The target was a helix-turn-helix protein from Rhodospirillales.

Target sequence: MAYKKKPNPQPIQAAEPISRLLTPEEAGQLMGVAAQTLAHWRNRGCGPRYLTLTARCIRYDEAVLRAWLDSRIRASTAENEE

Starting antibody Fv, numbered sequentially along each chain: VH: QVQLVQSGAEVKKPGSSVKVSCKASGGTSGVPLWSWVRQAPGQGLEWMGWIIPTLRKTNYAQKFQGRVIITADESSNTAYMELNSLKSEDTAVYYCAKDNYQLFLDEGKVKVRQVLIWGQGTMVTVSS VL: DIVLTQTPLSLPVSLGDQASISCRSSQSLLDSNGNNNLHWYLQKPGQSPKLLIYKASNRASGVPDRFSGSGSGTDFTLKISRVEAEDLGVYFCSQTDGSLRWTFGAGTKLELK

Here is the predicted structure of the unmutated complex.
Amino acid sequence: MAYKKKPNPQPIQAAEPISRLLTPEEAGQLMGVAAQTLAHWRNRGCGPRYLTLTARCIRYDEAVLRAWLDSRIRASTAENEE
Amino acid sequence: QVQLVQSGAEVKKPGSSVKVSCKASGGTSGVPLWSWVRQAPGQGLEWMGWIIPTLRKTNYAQKFQGRVIITADESSNTAYMELNSLKSEDTAVYYCAKDNYQLFLDEGKVKVRQVLIWGQGTMVTVSS
Amino acid sequence: DIVLTQTPLSLPVSLGDQASISCRSSQSLLDSNGNNNLHWYLQKPGQSPKLLIYKASNRASGVPDRFSGSGSGTDFTLKISRVEAEDLGVYFCSQTDGSLRWTFGAGTKLELK
């Protein structure tokens, strides 16, 4: 079953730049996680939003991904020290 | 273990500039945040700014805005701090510190943990 | 700007003493997630700072249990139950705000009488 963001049919807002679509491998490199970890999160219904372009083609919008990552960092400033 | 190694001590004249490097050895996953903190002799710690290279973001303390430039080279795992228009009161030890933000799943939510490490410090002396 | 005020600035002790260091913030450090974003560092002579306590009360990895942190909002305390020689140095409290900007207290020098 494909997991994807359902588009909301609303007008495009002019403040958002066009963003590159990343493969799971590229998204993982940006976030410091393995692509397999992102797949696990998609199956669990958590993690950053993604697009299903075809049944087997998953992509992450770079601007959305960066904003999501920024929000995670700001929300948890010292959860734990290893 | 990850270590931060900073460039060597420098002696500078007033009005000049200094650029200190900070290289992380060893591999770490996660999203790096590089901070620069200085300490004048016998004084406390003073935050200068940070960079998050993967988010293309910097933030500078107001005191240093316009004089400090913080950059990073992700391919060499190195951050840099450049301080311009040096004055005698800029004489200090300059530290880099690196947070490595690691994402993990806990109770159905993606959370972040930090691993903070400090460099050994770089003495910068500004004298005529 | 957030100001952190540490007291005392100098704390002479004998080995085995209990020590207590205070940090007061000009603004509440309790964030919307319920975390107190106040941290404690130890800087030994000639060394870089080392994290001791994060988020007011959590010991960093490898920190002995004789160190404890407490407090919430604006008033925070670091306690050392039995001071050892390796504990001597300067203790700093610090905070990180919602823009990840740092502020440091002036420091408390823990030293032998």

All structures and binding effects described here were computed, and however plausible, none was measured.

Trial 1 made the heavy-chain swap Q114R in CDR-H3, where the glutamine had rested on target A78 and shared a backbone hydrogen bond with target N80. The swap was predicted to be harmless but was not kept. The arginine only brushed the target's C-terminal tail, while light-chain N35 gained a hold on target A78, perhaps offsetting the loss.

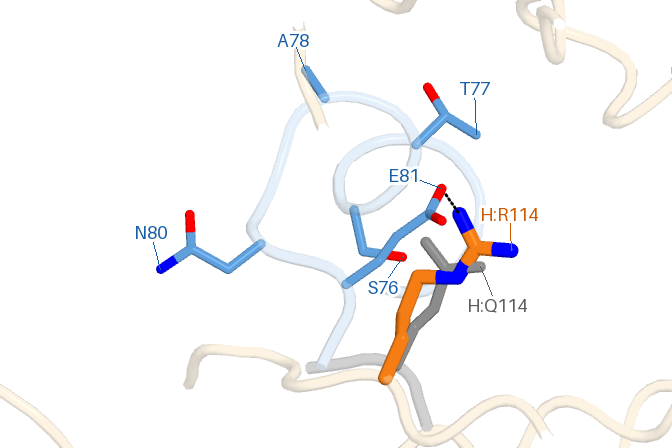
Heavy-chain Q114R beside target S76–A78, N80 and E81, with the old side chain gray, the new one orange and target residues blue. Dashes in these pictures mark polar contacts in a single prediction; the text follows the consensus of the predictions, so the two can differ.

Trial 2 introduced light-chain N33L at a CDR-L1 position that had grazed target A75. It was predicted to be harmful, and the complex could not be modelled reliably. So faint an original contact did not explain the loss.

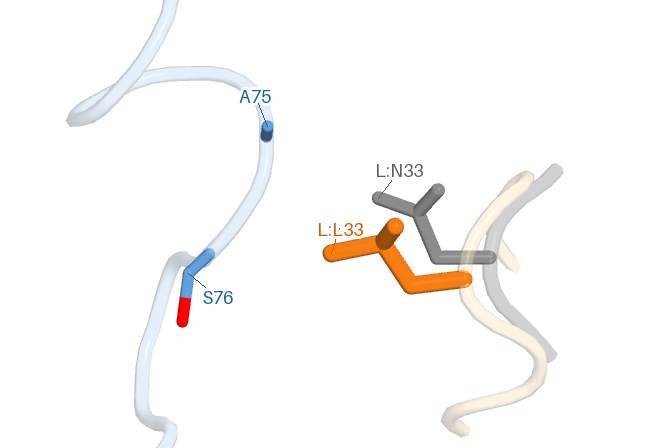
Light-chain N33L laid onto the parent's pose near target A75 and S76.

Trial 3 combined light-chain N37F/H39R, replacing CDR-L1 residues that had no steady target contact. The pair was predicted to be harmless. The phenylalanine lay against target T77 and A78 and the arginine skimmed target N80, but light-chain G98 lost its backbone hydrogen bond to target R74, so gains and losses may have cancelled.

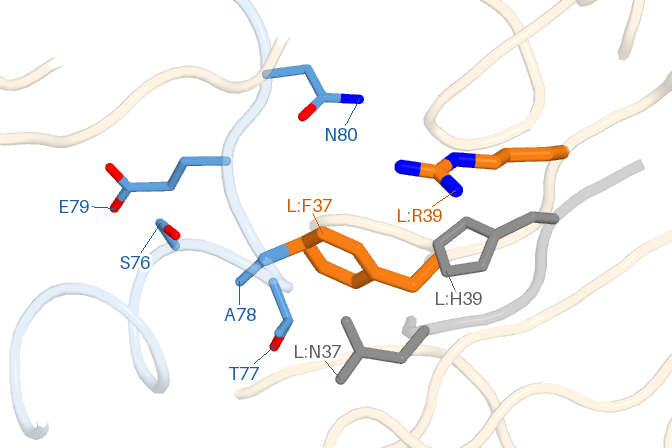
Light-chain N37F/H39R beside target S76–N80.

In trial 4, heavy-chain G30K/R113K changed a CDR-H1 glycine that had brushed target M31 and G32 and a CDR-H3 arginine with no lasting contact. The predicted effect was very harmful, leaving no dependable binding mode. Lysine may have crowded the space at the glycine, although neither swap was tested alone.

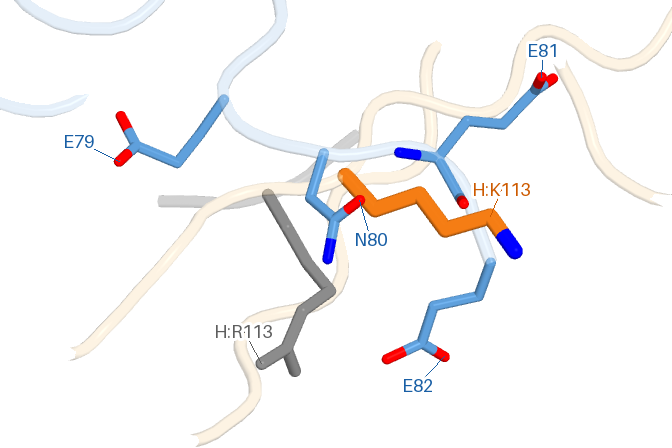
Heavy-chain R113K laid onto the parent's pose near target E79–E82.

Trial 5 tested heavy-chain S29I/L103I. The CDR-H1 serine had only grazed target G32, whereas the CDR-H3 leucine had nestled among target M31, V33, W41, L69 and R72. These swaps were predicted to be very harmful, and the antibody could not be placed with confidence. Isoleucine branches closer to the backbone and may have fitted this largely hydrophobic pocket poorly, but S29I could also have contributed.

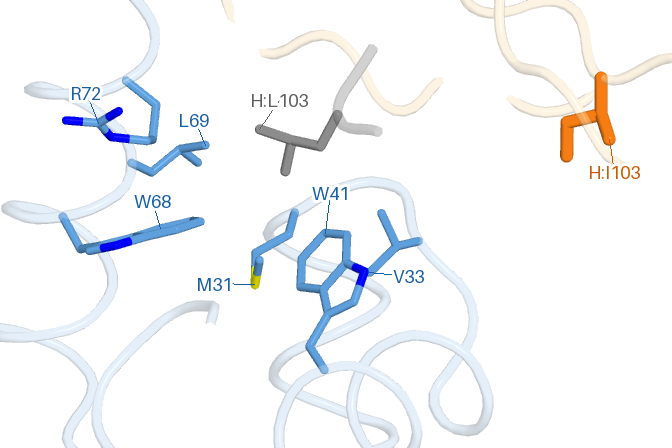
Heavy-chain L103I laid onto the parent's pose among target M31, V33, W41, W68, L69 and R72.

Trial 6 altered CDR-H2 with heavy-chain T54D/L55V. The threonine's backbone had hydrogen-bonded to target R66, and the leucine had lain along target R66, L69 and D70. Together the swaps were predicted to be severely harmful, with no reliable complex. Valine may have been too short to cover this helix, or aspartate unwelcome near its nonpolar face.

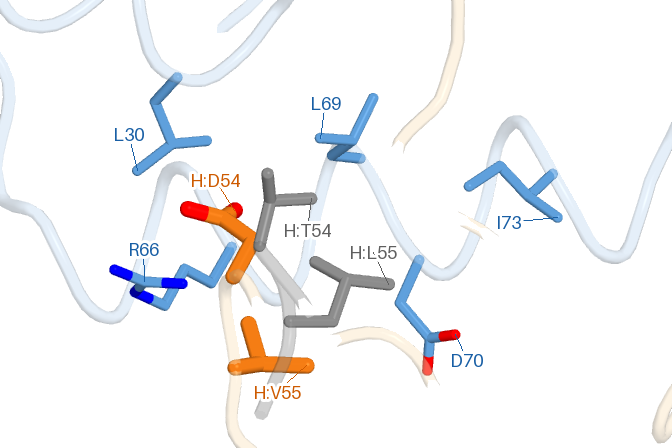
Heavy-chain T54D/L55V laid onto the parent's pose beside target L30, R66, L69, D70 and I73.

Light-chain N37S/Y54H followed in trial 7, changing the uncontacted asparagine and a framework tyrosine that had leaned on target A78 and N80. The combination was predicted to be harmless. The serine stayed clear of the target, the histidine only skimmed target N80, and heavy-chain G30 gained a backbone hydrogen bond to target G32. The tyrosine's contacts thus appeared replaceable.

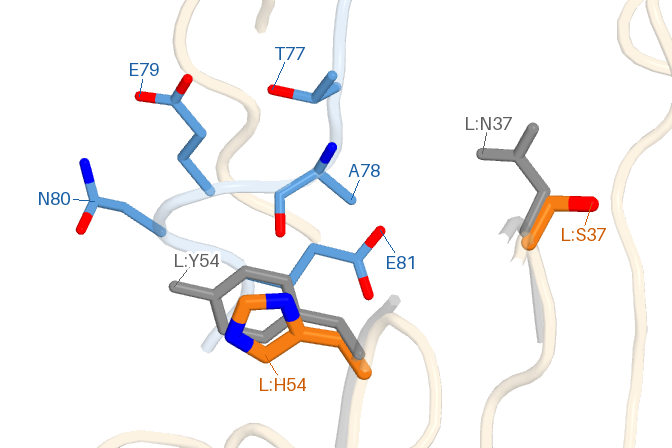
Light-chain N37S/Y54H beside target T77–E81.

Trial 8 made light-chain Y54F alone, removing the hydroxyl from the same ring beside target A78 and N80. This too was predicted to be harmless. The phenylalanine kept its contact with target N80, suggesting that the hydroxyl added little.

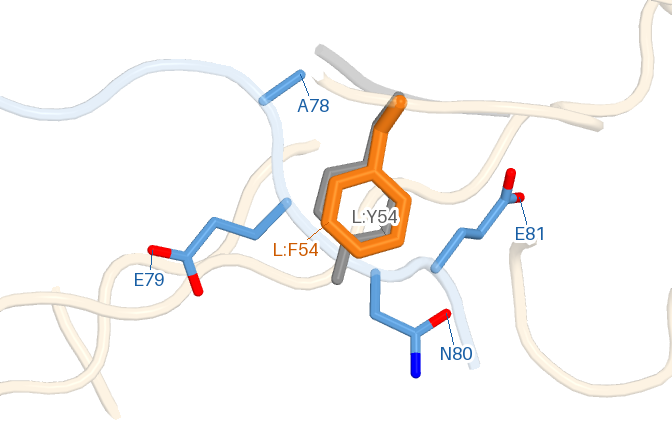
Light-chain Y54F beside target A78–E81.

Trial 9 paired heavy-chain Q102Y, at a CDR-H3 position without steady contact, with light-chain N33V, at the position that had grazed target A75. Prediction marked them as harmless. Neither new side chain engaged the target, and nearby contacts merely shifted. Because valine was tolerated here, hydrophobicity alone seemed not to explain the result with leucine in trial 2.

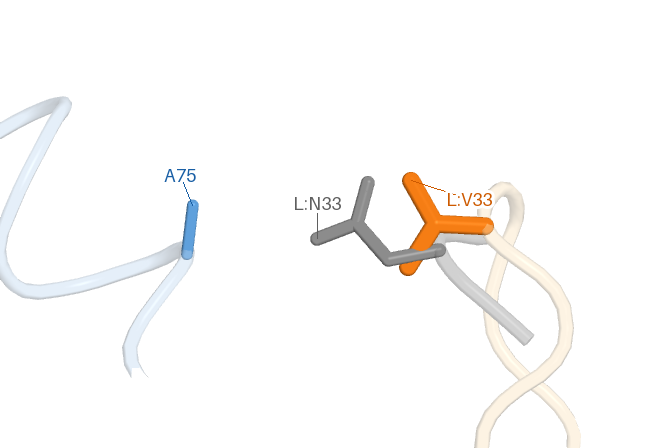
Light-chain N33V near target A75.

In trial 10, light-chain K55Y/S99P replaced a CDR-L2 lysine that had rested on target A78 and a CDR-L3 serine that had brushed target R74. A very harmful effect was predicted, and no trustworthy structure emerged. Proline might have distorted the loop next to light-chain G98, or tyrosine might have crowded the target's tail.

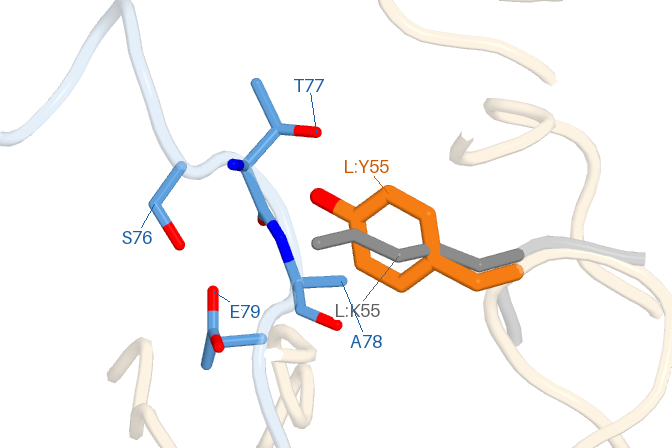
Light-chain K55Y laid onto the parent's pose beside target S76–E79.

Trial 11 combined heavy-chain Q114R/V115K. The glutamine had engaged target A78 and N80, while the valine had made no steady contact. The pair was predicted to be helpful and became the parent sequence. The arginine lay against target A78 and E79, hydrogen-bonded to the A78 backbone and paired its own backbone with that of target E81. The lysine grazed target E81, and light-chain S61 reached target E82. Added positive charge probably suited the acidic tail. Since Q114R alone had made no difference, the gain appeared to require V115K, by itself or with the arginine.

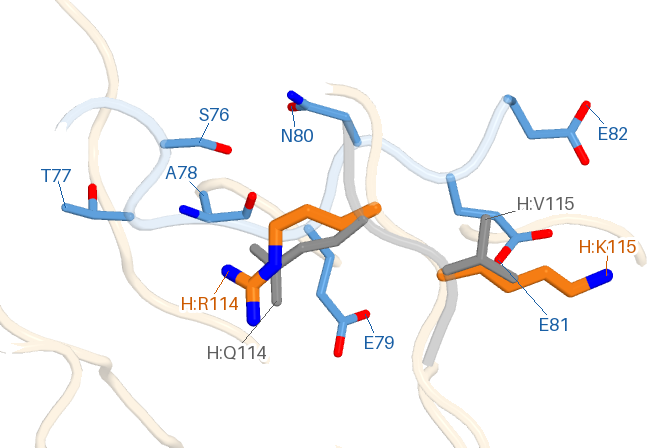
Heavy-chain Q114R/V115K beside target S76–E82.

Trial 12 introduced light-chain N37Y/S99E. In the new parent sequence, the asparagine had hydrogen-bonded to target T77, and the serine had still only brushed target R74. The swaps were predicted to be harmful, even though the tyrosine lay on target T77 and A78 and the glutamate formed a salt bridge with target R74. Losing the hydrogen bond may have outweighed these gains, but the cause was not isolated.

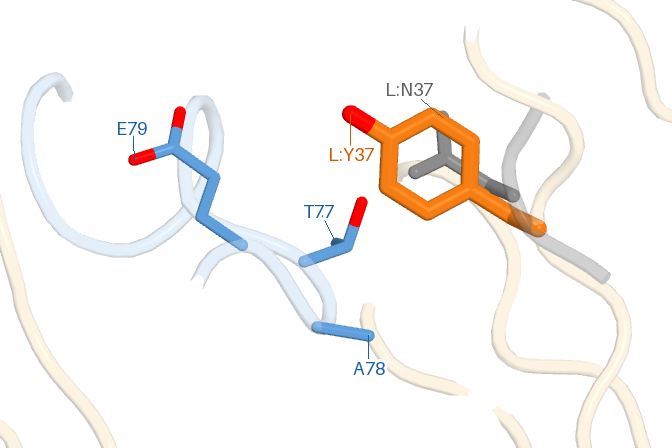
Light-chain N37Y beside target T77–E79.

Trial 13 removed arginines with heavy-chain R56Q/R113T. The first, in CDR-H2, had formed a salt bridge with target E62 and lain against target R66 despite their like charges; the second had no steady contact. Their replacement was predicted to be harmful. The glutamine only grazed target R66 and the threonine made no lasting contact, leaving the lost salt bridge as the likeliest cause.

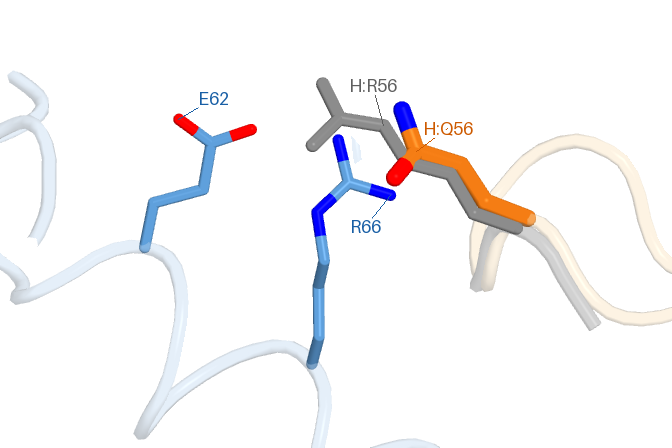
Heavy-chain R56Q beside target E62 and R66.

Trial 14 joined heavy-chain R114Y with light-chain L100M. The arginine had held target A78, E79 and E81, and the CDR-L3 leucine had skimmed target I73. This pairing was predicted to be strongly harmful and gave no credible binding mode. A bulky, uncharged ring may have suited the acidic tail poorly, though a role for the methionine could not be excluded.

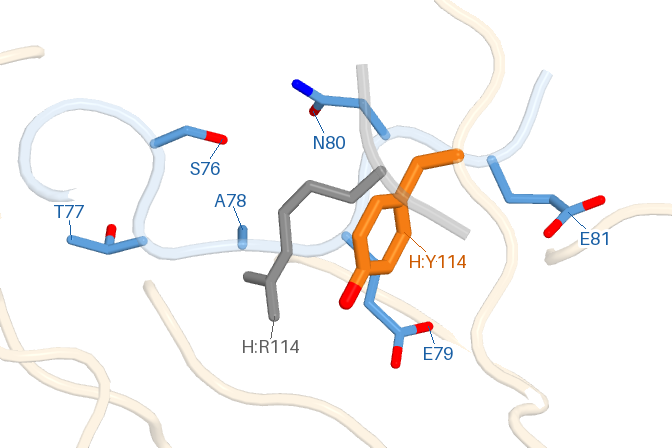
Heavy-chain R114Y laid onto the parent's pose beside target S76–E81.

Trial 15 added acidic side chains through heavy-chain L105E and light-chain S99D. The CDR-H3 leucine had contacted target W41, R44 and C46, while the serine had grazed target R74. Predicted to be helpful, both swaps entered the parent sequence. The glutamate stayed against target W41 and formed a salt bridge with target R44, and the aspartate formed one with target R74. Heavy-chain L103 also shifted from target W41 to W68. Charge pairing probably drove the gain, but neither swap could be credited alone, and a bridge to target R74 had not sufficed in trial 12.

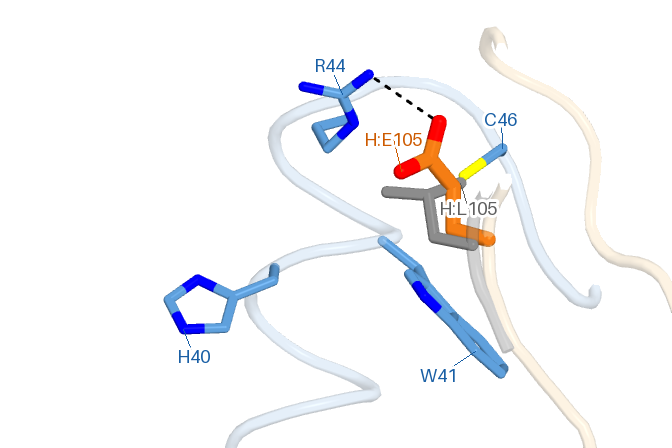
Heavy-chain L105E beside target H40, W41, R44 and C46.

In trial 16, heavy-chain Y101N/G108I changed a CDR-H3 tyrosine that had rested on target I73 and a glycine that had brushed target R44 and C46. The swaps were predicted to be harmless and were not retained. The asparagine still touched target I73, suggesting that a ring was not required, and the isoleucine only grazed target C46. Heavy-chain E105 gained a hydrogen bond to target H40, while contacts with target S76 and E82 were lost.

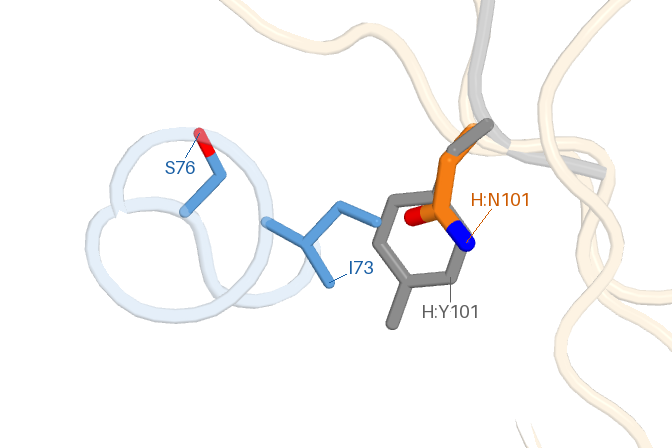
Heavy-chain Y101N beside target I73 and S76.

Trial 17 made heavy-chain L103G, removing the side chain that had sat among target M31, V33, W68, L69 and R72. On its own, this swap was predicted to be very harmful, and the modelled complex became unreliable. Glycine presumably emptied the pocket and loosened the loop, marking the leucine as a likely anchor.

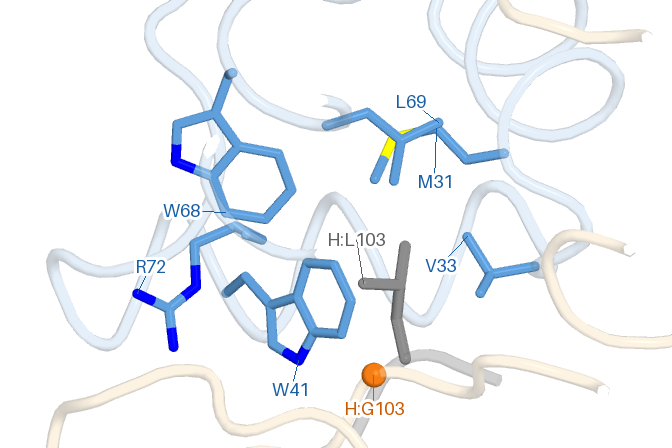
Heavy-chain L103G laid onto the parent's pose among target M31, V33, W41, W68, L69 and R72.

Trial 18 tested heavy-chain R114K. By then, the arginine had only fleeting contacts with target S76, T77 and N80–E82. The swap was predicted to be helpful and was kept. The lysine merely skimmed target E79 and N80, so its own contacts did not explain the gain. It may have preserved the positive charge while letting the tail settle against heavy-chain K115, which formed a salt bridge with target E82 in this design.

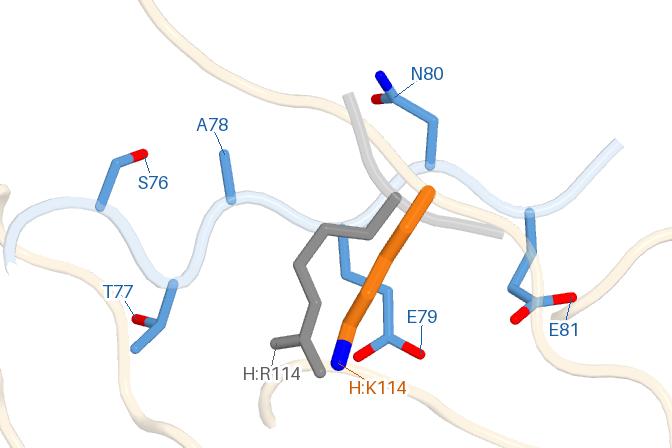
Heavy-chain R114K beside target S76–E81.

The best design carried heavy-chain L105E/Q114K/V115K and light-chain S99D. It was predicted to bind far better than the starting antibody, although its modelled interface was only moderately confident.

Final sequence: VH: QVQLVQSGAEVKKPGSSVKVSCKASGGTSGVPLWSWVRQAPGQGLEWMGWIIPTLRKTNYAQKFQGRVIITADESSNTAYMELNSLKSEDTAVYYCAKDNYQLFEDEGKVKVRKKLIWGQGTMVTVSS VL: DIVLTQTPLSLPVSLGDQASISCRSSQSLLDSNGNNNLHWYLQKPGQSPKLLIYKASNRASGVPDRFSGSGSGTDFTLKISRVEAEDLGVYFCSQTDGDLRWTFGAGTKLELK

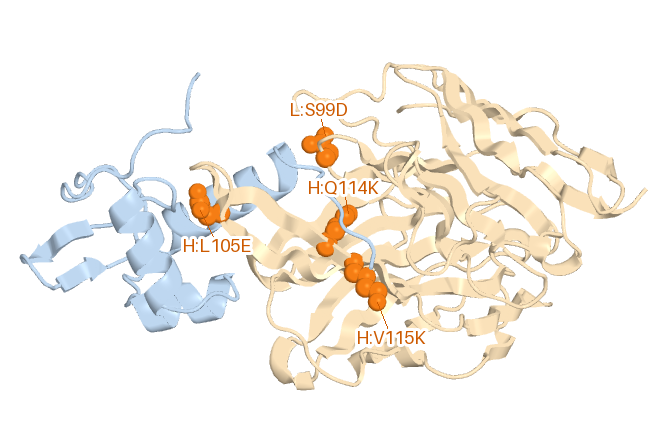
The whole final complex, with the target pale blue, the antibody pale orange and side chains that differ from the start as orange spheres.

Overall, the predictions favored a hydrophobic center surrounded by complementary charges. Heavy-chain L103 filled the pocket of target M31, V33, W68, L69 and R72, supported by nonpolar heavy-chain V31, L55, V110 and V112. Around it, the favored design placed basic heavy-chain R56 and K57 against target E62 and D70, acidic heavy-chain E105 and light-chain D99 against target R44 and R74, and lysines at heavy-chain 114 and 115 beside the acidic tail. Light-chain 54 and heavy-chain 101 tolerated change without improvement.

The clearest change to avoid was stripping the side chain from heavy-chain L103, and leucine at light-chain 33 was also disfavored. On the weaker evidence of paired swaps, the predictions argued against β-branched residues at heavy-chain 55 or 103, loss of the charge at heavy-chain 56, bulk at heavy-chain 30, tyrosine at heavy-chain 114 or light-chain 55, and proline at light-chain 99.